Tuning an antibody against a Cellulomonas DUF86 protein

A histidine sits at the end of a helix in this target, a DUF86 domain-containing protein from Cellulomonas, and the starting antibody Fv gathered several heavy-chain loops around it. Nearby helices offer a run of acidic side chains. All structures and outcomes here were computed, so the binding effects, however plausible, remain untested predictions.

Target sequence: MTRTPVHHVEDALEHLGVVRSHLDHVPTQAGLALDAVCMRLSAAIESIGRLPGPMRDAVCSGKWDRARGLRNRLVHGYESVEPAEVLRALERELDPLERGLHDAATPS

Starting Fv: VH: QVQLRESGPGLVKPSQTLSLTCTVSGDSITTPGRSWNWIRQRPGRGLEWIGYIAYSGRTRYNPSLRSRIAISLETAKNQLSLRLSSVSAADTAIYYCARGVSYRSPYPFYFYFDFWGQGTLVTVSS VL: DIQMTQSPSSLSASVGDRVTITCRASHNVRNRLNWYQQKPGKAPKLLIYAASNLQSGVPSRFSGSGSRTDFTLTISSLQPEDFAAYYCQQSFYYSWTFGQGTRLEIK

Predicted structure:
Amino acid sequence: MTRTPVHHVEDALEHLGVVRSHLDHVPTQAGLALDAVCMRLSAAIESIGRLPGPMRDAVCSGKWDRARGLRNRLVHGYESVEPAEVLRALERELDPLERGLHDAATPS
Amino acid sequence: QVQLRESGPGLVKPSQTLSLTCTVSGDSITTPGRSWNWIRQRPGRGLEWIGYIAYSGRTRYNPSLRSRIAISLETAKNQLSLRLSSVSAADTAIYYCARGVSYRSPYPFYFYFDFWGQGTLVTVSS
Amino acid sequence: DIQMTQSPSSLSASVGDRVTITCRASHNVRNRLNWYQQKPGKAPKLLIYAASNLQSGVPSRFSGSGSRTDFTLTISSLQPEDFAAYYCQQSFYYSWTFGQGTRLEIK
């Protein structure tokens, strides 16, 4: 059975829940915690990328190209990614992204 | 033993700011892995999560109340506080503080409130 | 917002009875479902976390089961001290929400 859009939303929310937990409760500037955040963030963006285009764009508030670009850098060029850039992006975008996913999971 | 105790005025006039303090003993509010939460119980209603503050000072607020909430830490006193602005009779409730625990190793994360204060009744009335 | 609906809203039972309380989430919350007991005039107390894990110090007559949207709290042999309100709470979707509560009265 092909996974439905709601399943992809739920998978993204699971990964972002781990991201939020690390950001709020673990010193994230060092090593393993940052790696965990980056791994989970890339997995969340990949799940979002599996959504139908209109839904994906609504979840990302029109910023899908930026999210995809970040995921590509995390997967293919991780050693060149500045930790501070990732943390700043999350400060701005984590809450809107989770809200968009929450709205996409809500039945109409 | 971890213990939490709420304190503050029991009566607040409409349009004023409700201010509460939670004193924590048996644990440090600066220990990673925990969050410090406010939860309320309005008459005839169930429990409602207000928000939390983590050891780092990062806050998360219930979106329905976000514009009126400020939660802060007073680390020297091992206390957290709640300020709720522009109150009305609808804000009459028992207010609880609670420790939130997040399990993350190796996965998945879990979140629950394992220790609660006794609660303090705040009545909003002229 | 995630709606958490408990059934029944109240019930009466006798000491020794097996009691079940259900909680239904409007969305899949996976296993992120907690149960709390609140005795009259007291703060809530955690019973079960992550659907089925019994909190330390909670009697083994309490158990939880379920996943996704449908969850059950069971008391296998009701005791007089179990007179209380019971609340489920989901922690998958931020902002966390509670069920409306179930009042358990002992006959």

Numbering is sequential along each chain, and that histidine is target H25. Each round mutated the parent, meaning the best design so far.

Round 1. Heavy-chain P32R replaced a CDR-H1 proline that rested against target P27. The variant ranked far lower than the parent. It had no reliable pose, leaving no contacts to explain the drop.

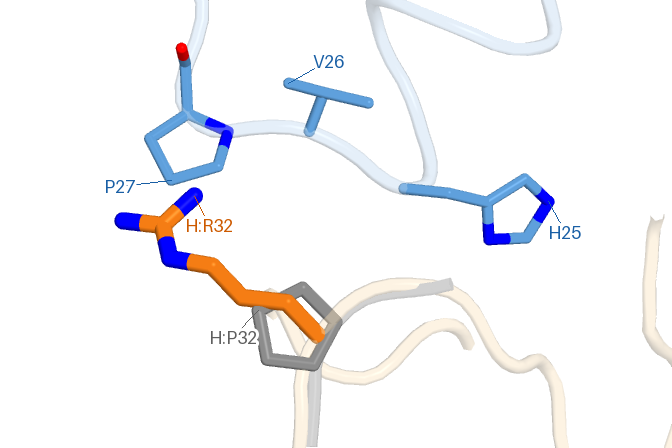
Heavy-chain P32R overlaid on the parent's pose near target H25, V26 and P27, with the old side chain gray, the new one orange and target residues blue. These views use one predicted model apiece and draw its polar contacts as dashes; the description keeps to bonds found in a majority of the models.

Round 2. Heavy-chain S56G + light-chain N28K + Y93L changed a serine that grazed target D24, an asparagine hydrogen-bonded to target E10, and a tyrosine lying against target L13, H102 and A105. The modelled interaction got much weaker, with no dependable pose. Losing the broad aromatic contact may have mattered, but no mutation was tested alone.

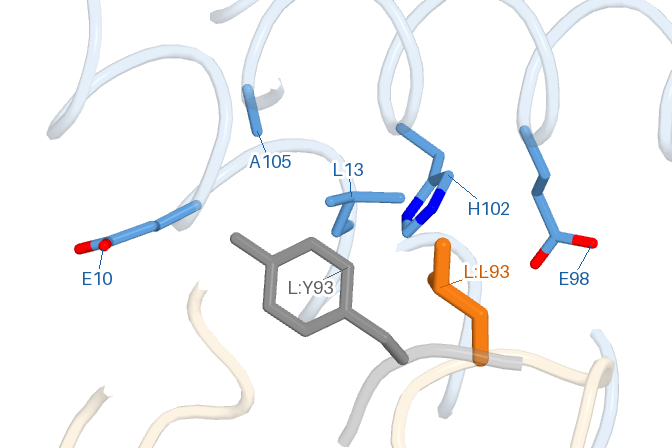
Light-chain Y93L with target L13, H102 and A105.

Round 3. Heavy-chain R58H + light-chain R30H + F92D altered arginines salt-bridged to target D24 and to target D11 and E14, respectively, plus a phenylalanine against target L13 and E14. The set was expected to reduce affinity sharply, and its placement was uncertain. Removing positive charge while adding an acid probably suited this acidic surface poorly.

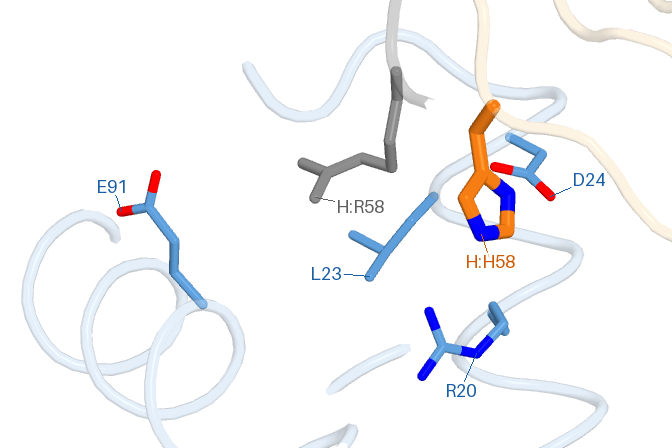
Heavy-chain R58H with target R20, D24 and E91.

Round 4. Heavy-chain F109Y added a hydroxyl to a CDR-H3 ring that touched target V18. It ranked higher and became the parent. The tyrosine kept that contact, reached target S21, H22 and V26, and hydrogen-bonded to H22. It probably helped by adding a polar tip without giving up the ring.

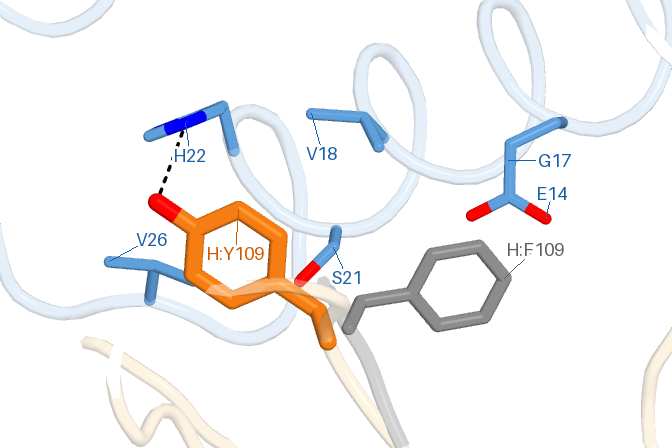
Heavy-chain F109Y with target V18, S21, H22 and V26.

Round 5. Light-chain R30L swapped out the CDR-L1 arginine that lay against target E10 and formed salt bridges with D11 and E14. The modelled interaction weakened greatly, and no convincing pose emerged. Leucine cannot pair with carboxylates, so this acidic cluster appears to need a cation.

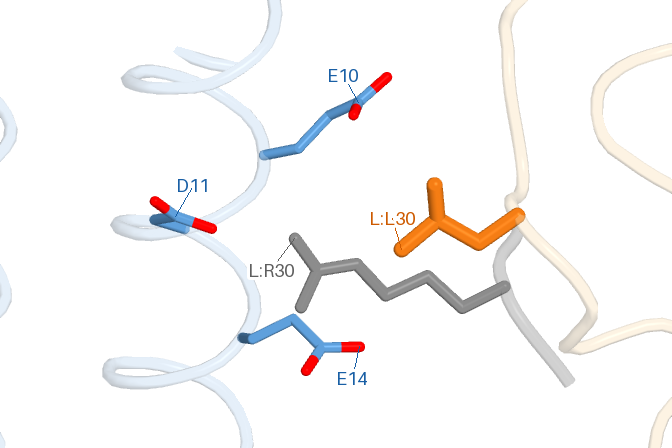
Light-chain R30L with target E10, D11 and E14.

Round 6. Heavy-chain P32R was tried on the parent carrying F109Y, where the proline still touched target P27. This time it was expected to enhance affinity and was kept. The arginine contacted target P27 and A30. That modest extra reach does not explain the reversal from round 1, but the result suggests dependence on the surrounding sequence.

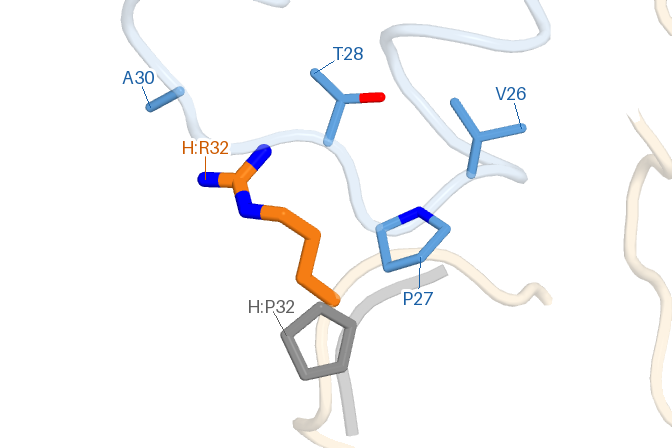
Heavy-chain P32R with target P27, T28 and A30.

Round 7. Heavy-chain R34Y changed a CDR-H1 residue whose backbone hydrogen-bonded to the backbone of target D24. The design ranked much lower. Tyrosine only brushed target H25, and both that bond and the backbone bond from heavy-chain S102 to H25 disappeared. The new side chain may have shifted the loop out of register.

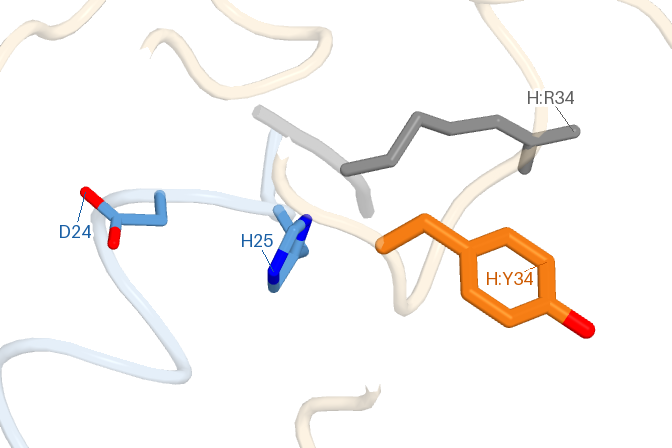
Heavy-chain R34Y with target D24 and H25.

Round 8. Heavy-chain R58W + V101N + light-chain R32Y replaced an arginine paired with target D24, a valine skimming target H25, and an arginine paired with target E14. Predicted binding became far weaker, without a trustworthy pose. The lost salt bridges are plausible causes, though the mutations cannot be separated.

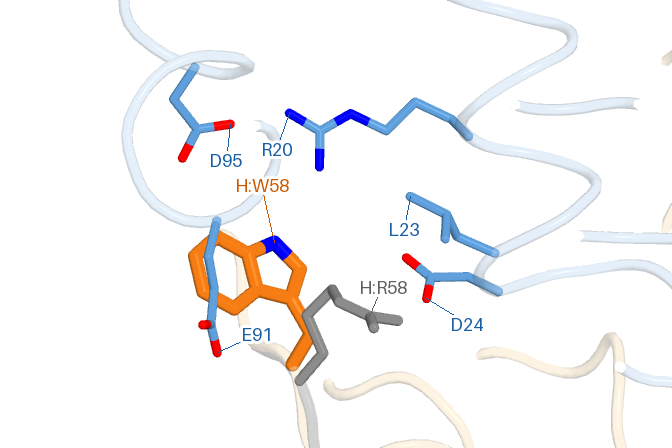
Heavy-chain R58W overlaid on the parent's pose near target L23, D24 and E91.

Round 9. Heavy-chain R60K + R104Y + light-chain S91T involved just one steady contact residue: R60 bridged to target D95 and E98 but sat against the like-charged target R20. The modelled interaction got stronger, and all three were carried forward. Lysine stayed beside R20 without those bridges, and the other two still made no lasting contact. Meanwhile, heavy-chain R58 and R66 gained bridges to target E91 and D95, and heavy-chain Y52 bonded to R20. This rearrangement may have outweighed contacts lost by heavy-chain R32 and Y55, but no single mutation can take the credit.

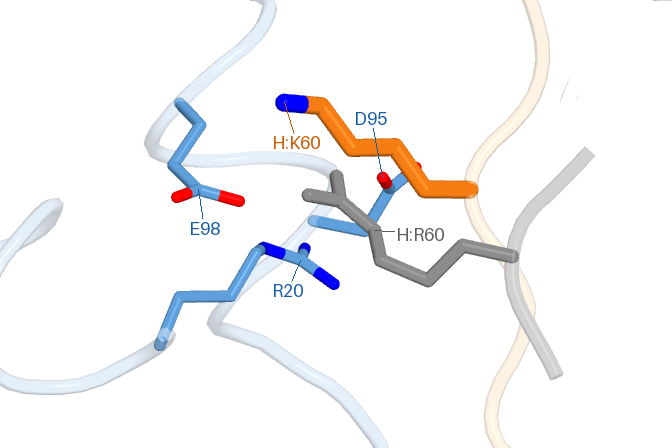
Heavy-chain R60K with target R20, D95 and E98.

Round 10. Heavy-chain S102K lengthened a CDR-H3 serine that hydrogen-bonded to target S21 and met target H25 through both packing and a backbone bond. It fell far below the parent in rank and lacked a credible pose. A long, charged side chain probably does not fit this close approach.

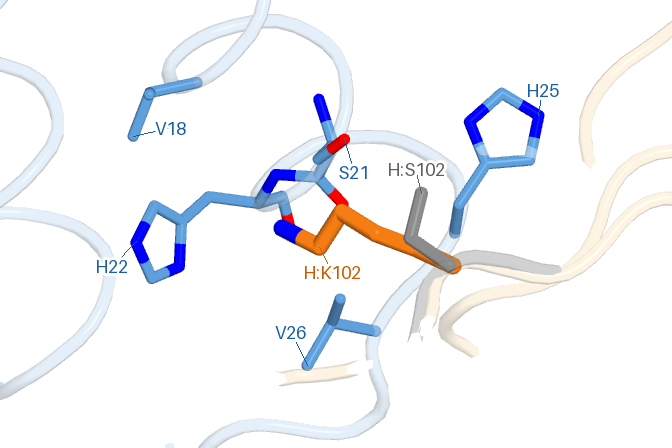
Heavy-chain S102K overlaid on the parent's pose near target S21, H22 and H25.

Round 11. Light-chain H27L replaced a CDR-L1 histidine that bonded to the backbone of target A105 and touched T106. Predicted affinity was essentially unchanged, and the parent stayed. Leucine leaned on A105 instead, while a few contacts shifted elsewhere. At this edge, nonpolar contact apparently could stand in for the hydrogen bond.

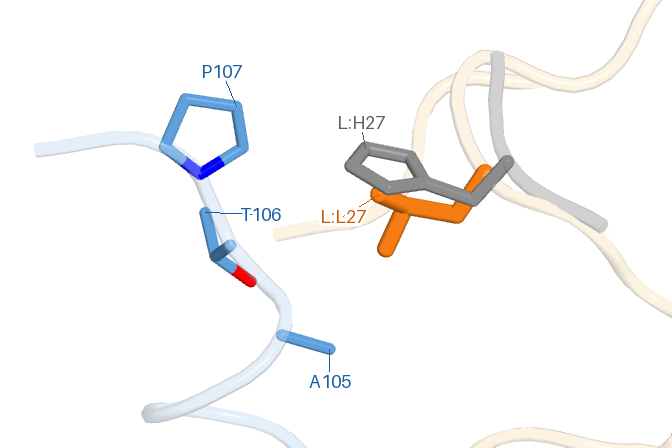
Light-chain H27L with target A105, T106 and P107.

Round 12. Heavy-chain F111E put an acid in place of a CDR-H3 ring pressed against target H25. A large reduction in affinity was expected. Glutamate scarcely reached target S21 and H25, while heavy-chain S35 lost its hold on H25 and heavy-chain R34 lost its bond to target D24. The ring seems to support the whole arrangement around the histidine.

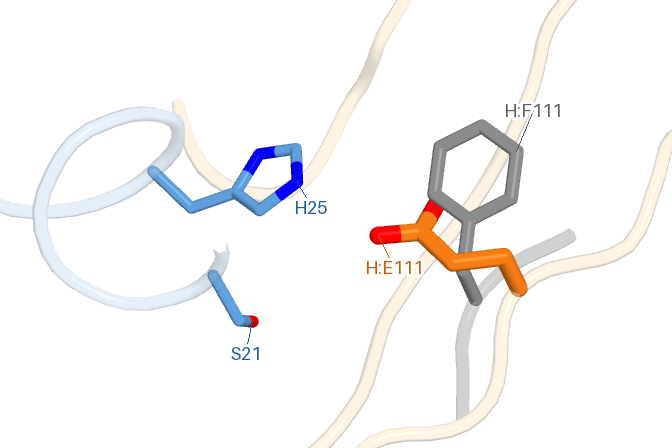
Heavy-chain F111E with target S21 and H25.

Round 13. Heavy-chain Y55M changed a CDR-H2 tyrosine that only glanced off target L23. The variant ranked lower. Methionine settled against target H25, but heavy-chain S35 lost its contacts there and the bond from heavy-chain R34 to target D24 vanished. The new packing may have displaced more useful interactions.

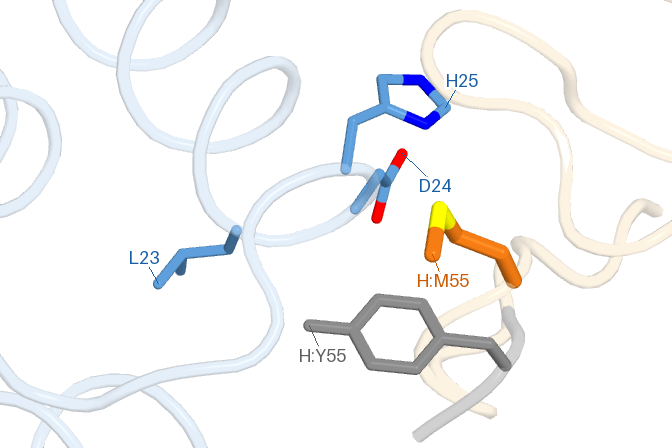
Heavy-chain Y55M with target L23, D24 and H25.

Round 14. Heavy-chain S35R + S102Y + light-chain F92H enlarged both serines that hydrogen-bonded to target H25 and replaced the ring lying across target E10, L13 and E14. The modelled interaction was much weaker, and the pose unresolved. Crowding around H25 would agree with round 10, although the light-chain mutation could also be responsible.

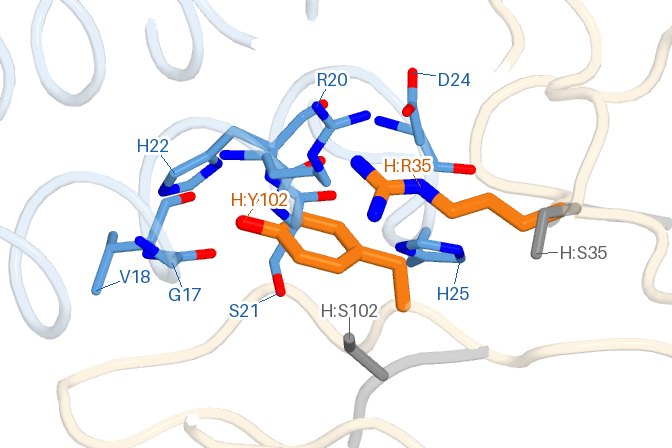
Heavy-chain S102Y and S35R overlaid on the parent's pose near target S21, D24 and H25.

Round 15. Heavy-chain F111M offered a flexible, nonpolar replacement for the ring against target H25. It ranked far lower, with no well-defined pose. Alongside the glutamate result, this suggests that the position needs a flat aromatic face and that hydrophobicity alone is insufficient.

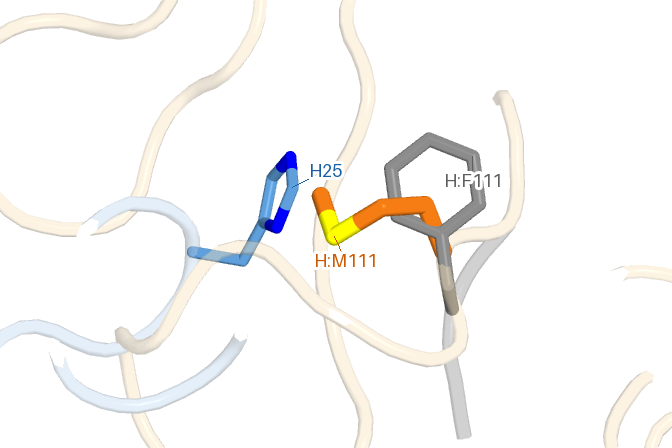
Heavy-chain F111M overlaid on the parent's pose near target H25.

Round 16. Light-chain F92W enlarged the CDR-L3 ring covering target E10, L13 and E14. It was expected to reduce affinity substantially. Tryptophan retained only E14, and heavy-chain S102 lost its backbone bond to target H25. Despite new polar contacts from neighbors to target E10, the larger ring probably seated poorly against L13.

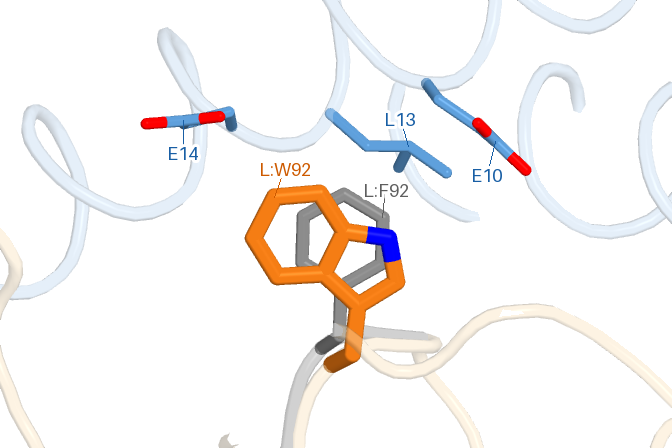
Light-chain F92W with target E10, L13 and E14.

Round 17. Light-chain Y94K replaced a CDR-L3 tyrosine that spanned target D95, E98, R99 and H102, hydrogen-bonding to D95 and, through its backbone, to H102. The modelled interaction became far weaker, and the pose was uncertain. Even with acids nearby, lysine presumably could not replace the ring's broad coverage, and target R99 may have repelled it.

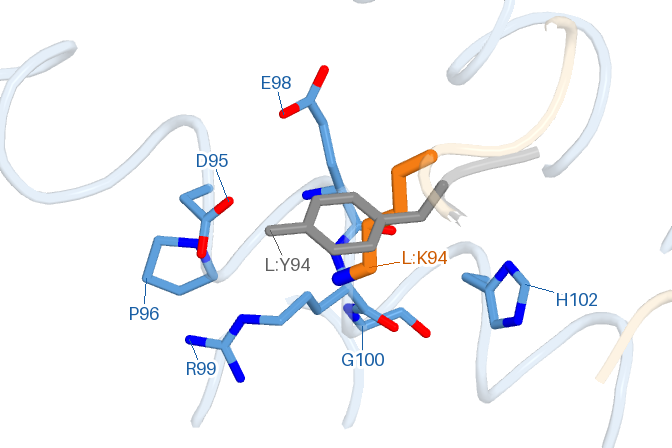
Light-chain Y94K overlaid on the parent's pose near target D95, E98, R99 and H102.

The best design came from round 9 and carried heavy-chain P32R + R60K + R104Y + F109Y and light-chain S91T. It ranked far higher than the start, with a confidently predicted interface. In that model, heavy-chain Y109 retained only its target V18 contact, so the explanation for round 4 remains tentative.

Final Fv: VH: QVQLRESGPGLVKPSQTLSLTCTVSGDSITTRGRSWNWIRQRPGRGLEWIGYIAYSGRTKYNPSLRSRIAISLETAKNQLSLRLSSVSAADTAIYYCARGVSYYSPYPYYFYFDFWGQGTLVTVSS VL: DIQMTQSPSSLSASVGDRVTITCRASHNVRNRLNWYQQKPGKAPKLLIYAASNLQSGVPSRFSGSGSRTDFTLTISSLQPEDFAAYYCQQTFYYSWTFGQGTRLEIK

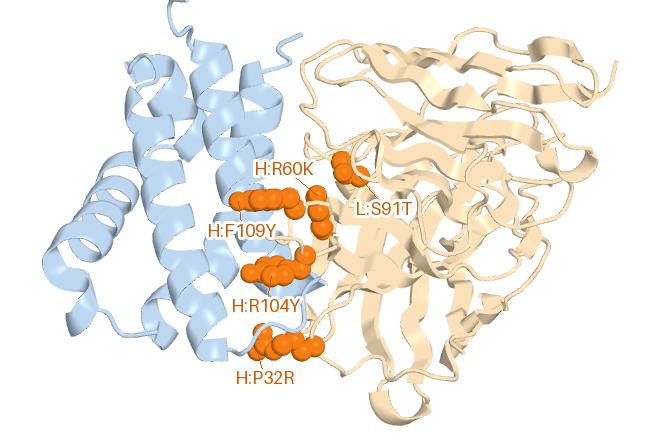
The whole final complex, with the target pale blue, the binder pale orange and side chains that differ from the start as orange spheres.

Around target D24 and H25, the predictions favor a close fit: phenylalanine at heavy-chain 111, small serines at 102 and probably 35, and R34 with its backbone bond intact. They also favor tyrosine at heavy-chain 55 and 109, while arginine at heavy-chain 32 helped only in a later background.

For the target's acids, the predictions favor arginine at light-chain 30, facing D11 and E14. Light-chain R32 and heavy-chain R58 also supply salt bridges, though neither was tested alone. Light-chain F92, Y94 and probably Y93 suit the helical surface from target L13 to H102, whereas light-chain 27 tolerates leucine. The changes to avoid are crowding H25, stripping cations from the acidic patches, enlarging light-chain F92, and trading well-seated rings for flexible or charged side chains.